# Fitting an antibody to a bacterial transcriptional regulator

A tryptophan on a helix near the C-terminus is the most distinctive residue of the site on this target, a bacterial transcriptional regulator. Acidic and polar residues precede it along the helix, and nearby strands mix hydrophobic and charged side chains.

Target: MADKKIVDEIHKIANRRGNGQLRREIWADQYGVVTRYNLAYINHRLSQGDNGRVIGYDNAHGFHHRHYLGGIEAVDFISFEQIEDCFQKDWTSLRRN

Starting antibody Fv: VH: QVQLQESGPGLVKPSETLSLTCTVSGFSMSNEFWHWVRQAPGKGLEWLGVIFSDENTKYNTPFTSRLTISVDTSKNQFSLKLSSVTAADTAVYYCARQIGSPFDHWGQGTLVTVSS VL: EIVLTQSPDFQSVTPKEKVTITCRASQSVIRSLHWYQQKPDQSPKLLIKHASTLLSGIPSRFSGSGSGTDFTLTINSLEAEDAATYYCQQGLRKPLTFGQGTKLEIK

Predicted structure:
């Protein structure tokens, strides 16, 4: 069975805070197991590359990795909820006021 | 420590607008998800909506035409306006902070009665 | 919309008994299922996040299990202060939803 996208959310950020967005995409198989995810904080004032991605977590290309301020690093996967917690911690730390 | 407190009129007439404010102390509101949840007397919890940052909102489907959530980061407050109220809108209203996925901090709740 | 159905709606229990409350989701919520305790005239209090992670300060007699659509909150050796209404809540996708609640009373 092919997986299905079960979450596709966008939360835009006001222009005075960098005119960006939070993107949350989650795919799962028929058993409810997460197979693919893309969590991204986009801010075009803070990032000129990577389509404006400042912070992100995804498992594209066969491994789990973190995008952080222009860097990319592999991450140890324990659970999807830990990935979500890490993502929230990362983007909440990048305040503009 | 993070504290949330609801304030606003406890009595609202039918067809008028219910207006509440949640005051946040002990933390800046930036880059957090702020929610309103209500509970009719003797009933369960009902999610109303969320605001992120200061402008992005999502509302529960029955409320999309009547509900406005807004934020004033300079006062560390966010607000709820629910228009055209009826007796069915009588409830305790809670503000709450999302951490990750669940709500870890809740206000004390404020009862709003809709009565003529 | 993801509907959460709790069972039972109400249970009268004796102290020291093991209590099990279930929550069934209409579609998978993965492990984004959270449990709250609400005592009369109080705000809900988060007990368990992500199906099984106990919050700091919550007694170890509380535990949670499950994933996907079927979840369980267990109180092992009930105490009198555990008389309350318990809610499950899914945080996977908006609109966020709660179960209808399970009220526990002491016999």
């Amino acid at each position: 069975m092919a997986d299905k996208k079960i979450v596709d959310e966008i939360h835009k950020i006001a222009n005075r805070r960098g005119n960006g967005q939070l993107r949350r995409e989650i795919w799962a198989d028929q058993y409810g197991v997460v197979t693919r995810y893309n969590l991204a904080y986009i801010n075009h004032r803070l990032s000129q590359g990577d389509n404006g991605r400042v912070i992100g977590y995804d498992n594209a290309h066969g491994f789990h990795h973190r995008h952080y301020l222009g860097g990319i690093e592999a991450v140890d996967f324990i659970s999807f909820e830990q990935i979500e917690d890490c993502f929230q911690k990362d983007w909440t730390s990048l305040r503009r006021n | 420590q993070v504290q949330l407190q609801e304030s606003g009129p406890g009595l609202v007439k039918p067809s008028e607008t219910l207006s509440l404010t949640c005051t946040v102390s002990g933390f800046s509101m930036s880059n957090e998800f702020w929610h309103w949840v209500r509970q009719a007397p003797g009933k369960g919890l009902e999610w109303l909506g969320v605001i992120f940052s200061d402008e992005n909102t999502k509302y529960n489907t029955p409320f999309t035409s009547r509900l406005t959530i807004s934020v004033d980061t300079s006062k560390n407050q966010f607000s709820l306006k629910l228009s055209s109220v009826t007796a069915a809108d009588t409830a305790v209203y809670y503000c709450a902070r999302q951490i990750g996925s669940p709500f870890d901090h809740w206000g004390q709740g404020t009862l709003v009665t809709v009565s003529s | 919309e993801i509907v959460l159905t709790q069972s039972p709606d109400f249970q009268s229990v004796t102290p020291k008994e093991k209590v099990t409350i279930t929550c069934r989701a209409s579609q998978s919520v993965i492990r984004s299922l959270h449990w709250y305790q609400q005592k009369p005239d109080q705000s809900p209090k988060l007990l368990i996040k992500h199906a099984s992670t106990l919050l700091s300060g919550i007694p170890s007699r509380f535990s949670g299990s499950g994933s996907g659509t079927d979840f369980t909150l267990t109180i092992n050796s009930l105490e009198a202060e555990d008389a309350a209404t318990y809610y499950c809540q899914q945080g996977l996708r908006k609109p966020l939803t709660f179960g209808q609640g399970t009220k526990l009373e002491i016999k």

All structures and outcomes here are computed estimates of the interface, untested by experiment. Numbering is sequential along each chain. Antibody residues are marked heavy or light, and all others belong to the target. Each variant is compared with the parent sequence, meaning the best design so far.

## Heavy-chain CDR-H3 and CDR-H1

The first variant, heavy I99L, moves the branch point of a hydrophobic side chain in CDR-H3. The starting antibody has no reliable placement on the target, so the partners of heavy Ile99 are unknown. The variant ranks worse. It too lacks a dependable pose, leaving no contacts to explain the result.

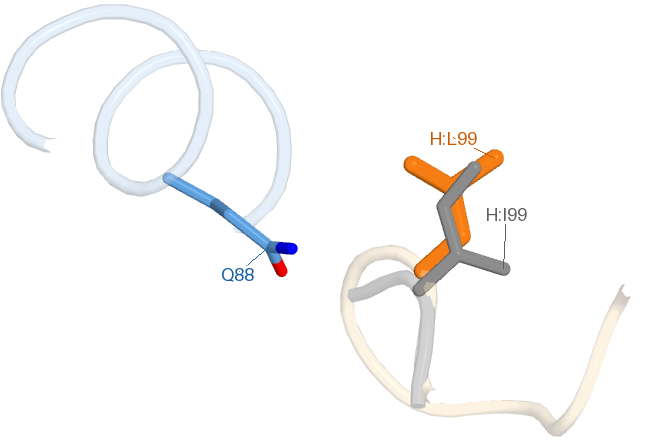
Heavy I99L near target Gln88, with the old side chain gray, the new one orange and target residues blue. In every panel, a dashed line is a polar contact in that particular model; only those that persist from model to model count as bonds in the text.

Heavy N31H replaces a small CDR-H1 amide, whose contacts are likewise unknown, with an imidazole ring. Predicted binding is weaker. The placement remains uncertain, as does the cause.

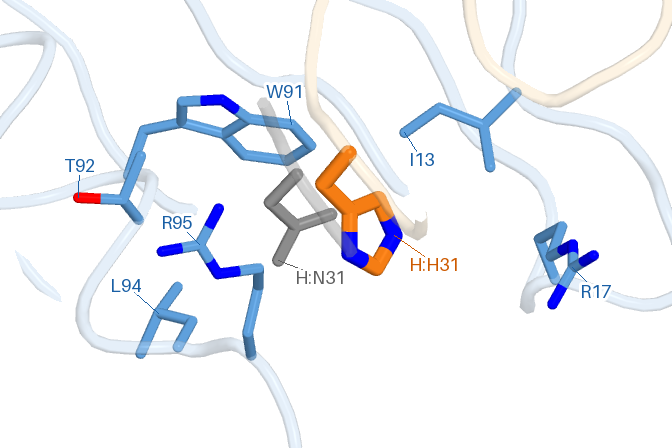
Heavy N31H with target Trp91, Thr92 and Leu94.

## Light-chain CDR-L1 and CDR-L3

Light I30H puts a polar ring in place of an aliphatic CDR-L1 residue with no assignable partners. This variant comes out behind in the prediction, and it offers no trustworthy interface to interpret.

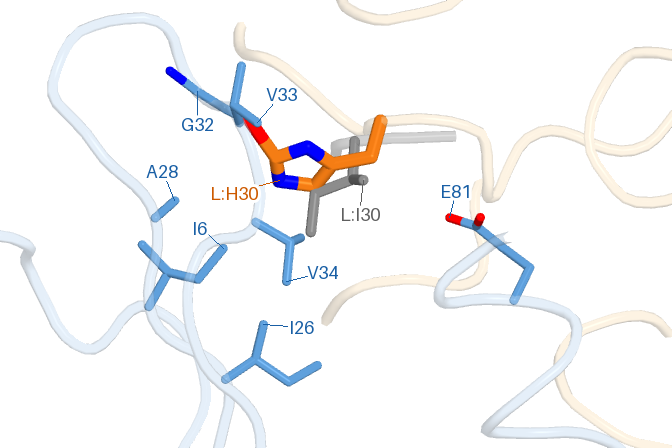
Light I30H among target Ile6, Ile26 and Val34.

Light I30V/K94E shortens the same isoleucine and reverses a charge in CDR-L3, again without known contacts to go on. The pair is expected to give a weaker binder. No clear pose emerges, and the effects of the two mutations cannot be separated.

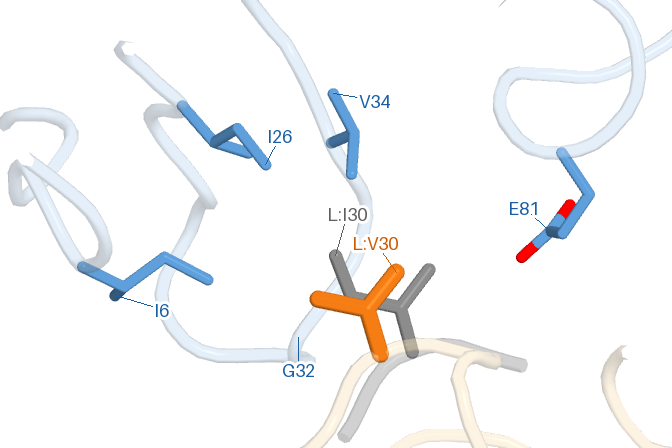
Light I30V beside target Ile6, Ile26 and Val34.

## The aromatic residues of CDR-H1 and CDR-H2

Heavy F33Y adds a hydroxyl to a CDR-H1 ring whose position against the target is undetermined. It ranks worse. The complex is still too uncertain to show what the hydroxyl meets.

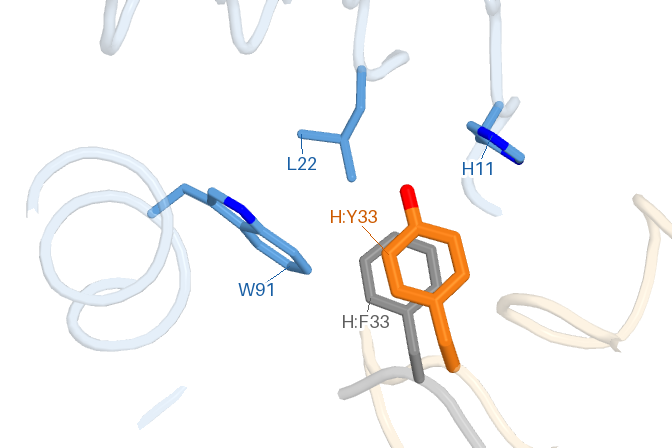
Heavy F33Y with target His11, Leu22 and Trp91.

Heavy F52V exchanges a CDR-H2 ring, also without defined partners, for a small branched side chain. The variant comes out ahead in the prediction and becomes the parent sequence. The antibody now adopts a credible pose, with heavy Val52 resting against target His11. Phenylalanine may have been too bulky to let the loop settle beside this strand.

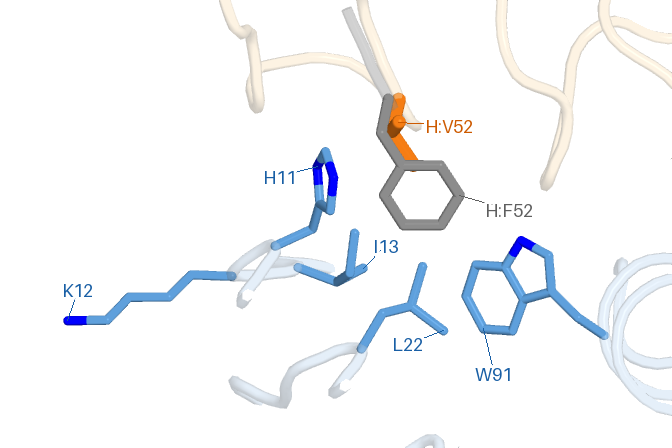
Heavy F52V near target His11, Leu22 and Trp91.

## The light chain between strand and helix

Light R31K/R93K changes two arginines while keeping their charge. Light Arg31 lies against target Glu81 and forms a salt bridge with it, while light Arg93 touches Val7 and hydrogen-bonds to the backbone of Ile6. Predicted binding is about the same, and the parent sequence stays. Light Lys93 reproduces the old contacts. Light Lys31 loses the salt bridge but still touches Glu81 and bonds to it through its own backbone. Neither position appears to need arginine specifically.

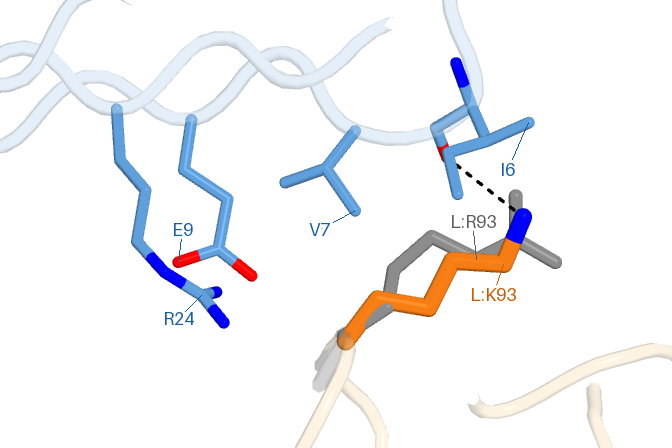
Light R93K with target Ile6, Val7, Glu9 and Arg24.

Light L92Y enlarges a CDR-L3 leucine that sits against target Val7 and uses its backbone to hydrogen-bond with Arg24. The variant ranks far worse. The antibody can no longer be placed reliably, which suggests that the long, rigid tyrosine does not fit where leucine does and may displace the loop's backbone.

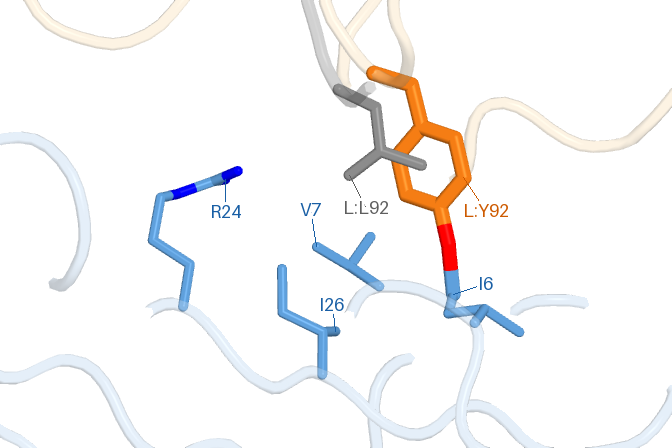
Light L92Y among target Ile6, Val7, Arg24 and Ile26.

## CDR-H1 and CDR-L2 along the helix

Heavy N31W revisits a position whose contacts can now be read. Heavy Asn31 touches target Trp91, Thr92 and Arg95, and hydrogen bonds link its backbone to Trp91 and its side chain to that residue's backbone. The variant is expected to be a weaker binder, and its pose becomes uncertain. Since histidine also fell behind here, a compact amide probably suits the end of this helix better than a ring.

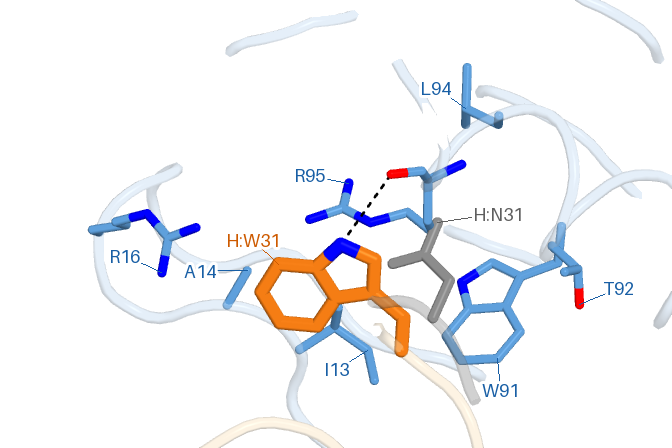
Heavy N31W beside target Trp91, Thr92 and Arg95.

Light T53V swaps a hydroxyl for a methyl at a CDR-L2 position with no persistent target contact. Predicted binding is stronger, and the mutation is carried forward. The valine makes no lasting contact either. Elsewhere, light Lys49 gains a salt bridge with target Asp85, while the backbone of light Lys94 loses a hydrogen bond to Glu9. The benefit seems indirect, perhaps a shift in how the light chain meets the helix.

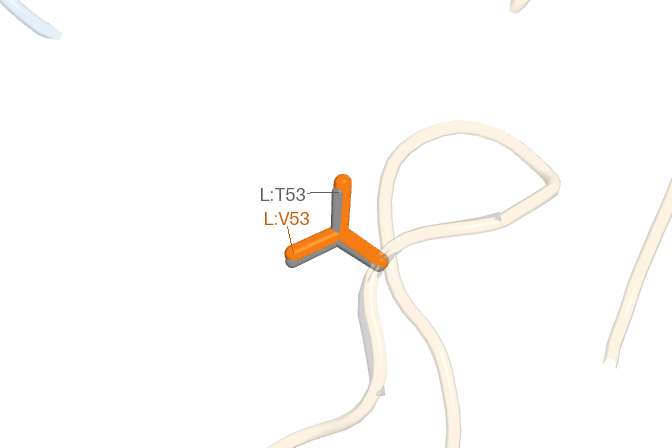
Light T53V, with no target residue close enough to be drawn.

Heavy E32Q removes the negative charge from a CDR-H1 residue that only grazes target Thr92. It ranks better and joins the parent sequence. Heavy Gln32 brushes Gln88, Trp91 and Thr92, and heavy Phe33 and heavy Val52 both gain contact with Trp91, although heavy Asn31 gives up the bond from its backbone to that residue. A neutral amide is generally easier to shield from water than a carboxylate, which may let these loops close around the tryptophan.

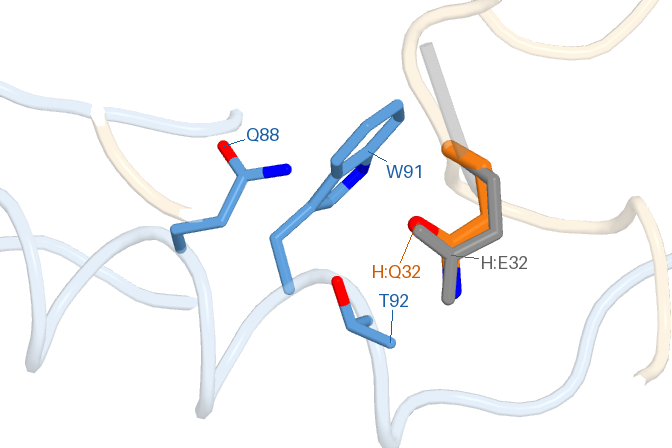
Heavy E32Q with target Gln88, Trp91 and Thr92.

## The loops facing target His11 and Arg24

Heavy D54N/N56R makes CDR-H2 more positive. Heavy Asp54 has no consistent partner, whereas heavy Asn56 lies against target His11 and Lys12, hydrogen-bonding to the histidine and to the lysine's backbone. The pair comes out far behind in the prediction, with no dependable pose. Arginine may be too long to keep those bonds and could be repelled by Lys12, but losing the aspartate may also matter.

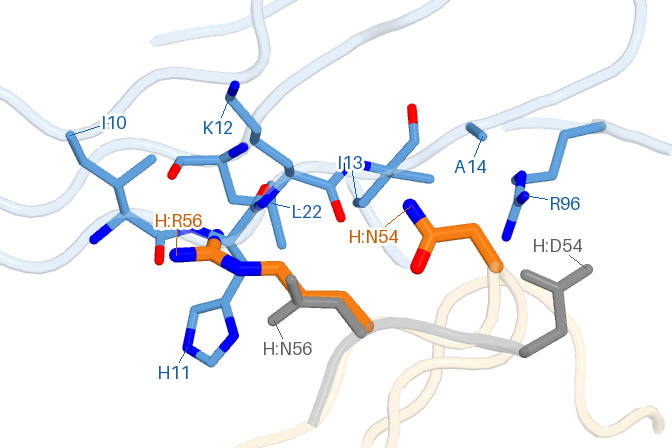
Heavy D54N/N56R superimposed on the parent's pose, with target His11, Lys12 and Arg96.

The next variant combines heavy F33V with light G91D. Heavy Phe33 contacts target Leu22, Gln88 and Trp91, spanning strand and helix, and the backbone of light Gly91 hydrogen-bonds to Arg24. Predicted binding is much weaker, and the placement is no longer clear. Valine could leave a gap where the ring was, or aspartate could crowd a spot suited to glycine. This variant cannot distinguish the two explanations.

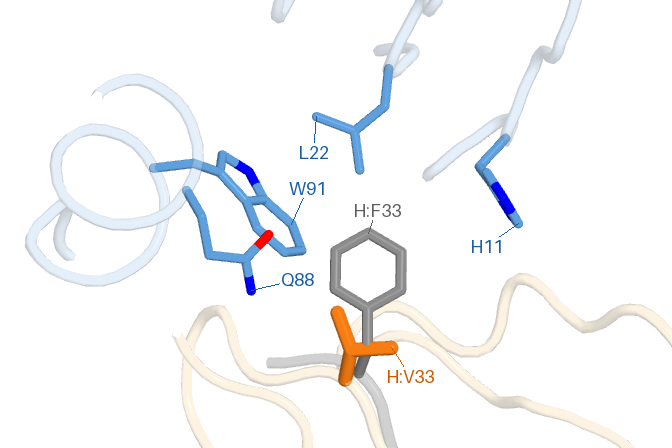
Heavy F33V superimposed on the parent's pose, with target His11, Leu22, Gln88 and Trp91.

## The light chain and the target's acidic residues

Light K49A trims a framework lysine that forms a salt bridge with target Asp85. The result is expected to be a much weaker binder. Alanine cannot pair with the aspartate, and the loss of a reliable pose suggests that this charge pair helps anchor the antibody, even though it lies outside the CDRs.

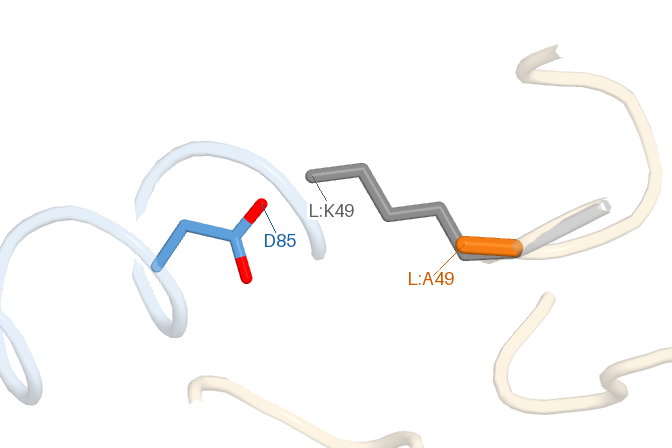
Light K49A superimposed on the parent's pose, beside target Asp85.

Light K94E now appears on its own. Light Lys94 rests against target Glu9 in a salt bridge, but it also sits near the positive charge of Arg24. The variant ranks far worse and has no convincing placement. Repulsion from Glu9 probably outweighs any attraction the new glutamate has for Arg24.

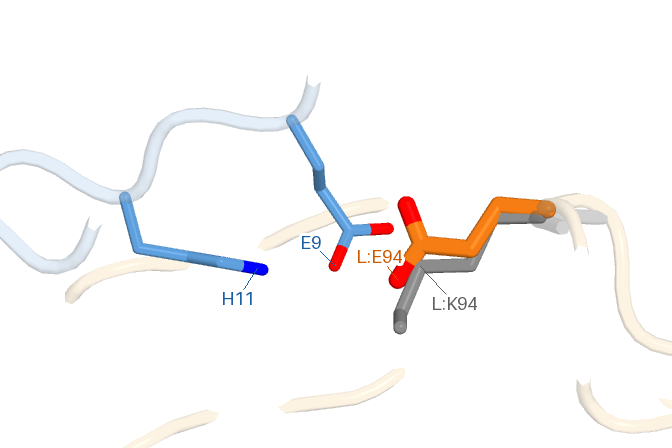
Light K94E superimposed on the parent's pose, with target Glu9 and His11.

Light I30P/R31A changes adjacent CDR-L1 residues. Light Ile30 touches target Ile6 and Val34, and light Arg31 at this stage lies against Glu81 and bonds to it through its own backbone. The variant comes out ahead in the prediction, and both mutations are kept. Light Pro30 retains only the Val34 contact, while light Ala31 preserves the interactions with Glu81. The backbone of light Ser32 gains a hydrogen bond to Glu81, and light Leu92 now reaches Ile6. A more compact, stiffer loop may present its backbone better, though neither mutation can be credited alone. Small size by itself is a doubtful explanation, since valine at light 30 was part of an earlier losing pair.

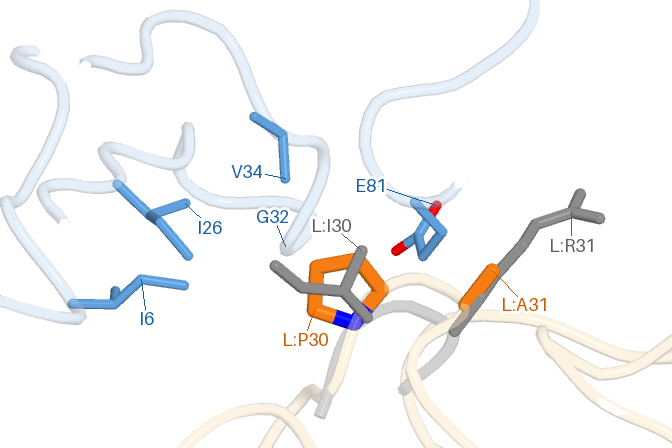
Light I30P/R31A with target Ile6, Val34 and Glu81.

## The interface as a whole

The best design carries heavy E32Q/F52V and light I30P/R31A/T53V. It ranks far better than the start, although confidence in its predicted interface is only moderate.

Final antibody Fv: VH: QVQLQESGPGLVKPSETLSLTCTVSGFSMSNQFWHWVRQAPGKGLEWLGVIVSDENTKYNTPFTSRLTISVDTSKNQFSLKLSSVTAADTAVYYCARQIGSPFDHWGQGTLVTVSS VL: EIVLTQSPDFQSVTPKEKVTITCRASQSVPASLHWYQQKPDQSPKLLIKHASVLLSGIPSRFSGSGSGTDFTLTINSLEAEDAATYYCQQGLRKPLTFGQGTKLEIK

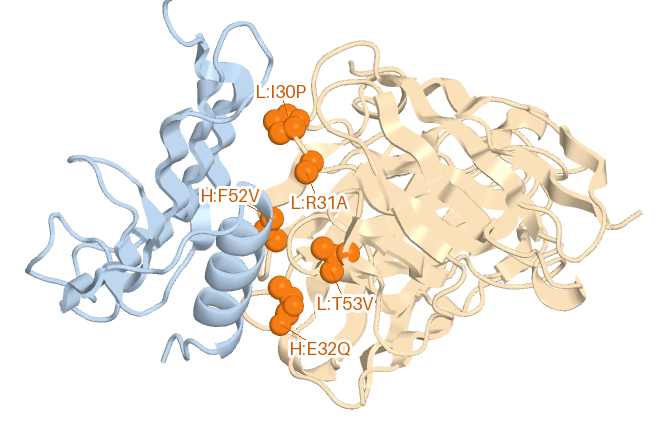
The final complex, with the target pale blue, the antibody pale orange and side chains that differ from the start as orange spheres.

Around target Trp91 and His11, the predictions favor phenylalanine at heavy 33, a small hydrophobic residue at heavy 52 and a neutral amide at heavy 32. Asparagines at heavy 31 and heavy 56 supply hydrogen bonds to the target's backbone. In the final model, heavy Asp54 also pairs with Arg96, and the CDR-H3 backbone bonds to Gln88.

On the other chain, they favor lysines at light 49 and light 94, opposite Asp85 and Glu9, and leucine at light 92 against Ile6 and Val7. Backbone groups engage Glu81 from CDR-L1 and Arg24 from CDR-L3, with proline and alanine preferred as a pair at light 30 and 31.

The predictions argue against rings at heavy 31, heavy 52 and light 92, and against removing the charge at light 49 or reversing it at light 94. Shrinking heavy Phe33, giving light Gly91 an acidic side chain and making CDR-H2 more positive also look unfavorable, though that evidence comes only from paired mutations.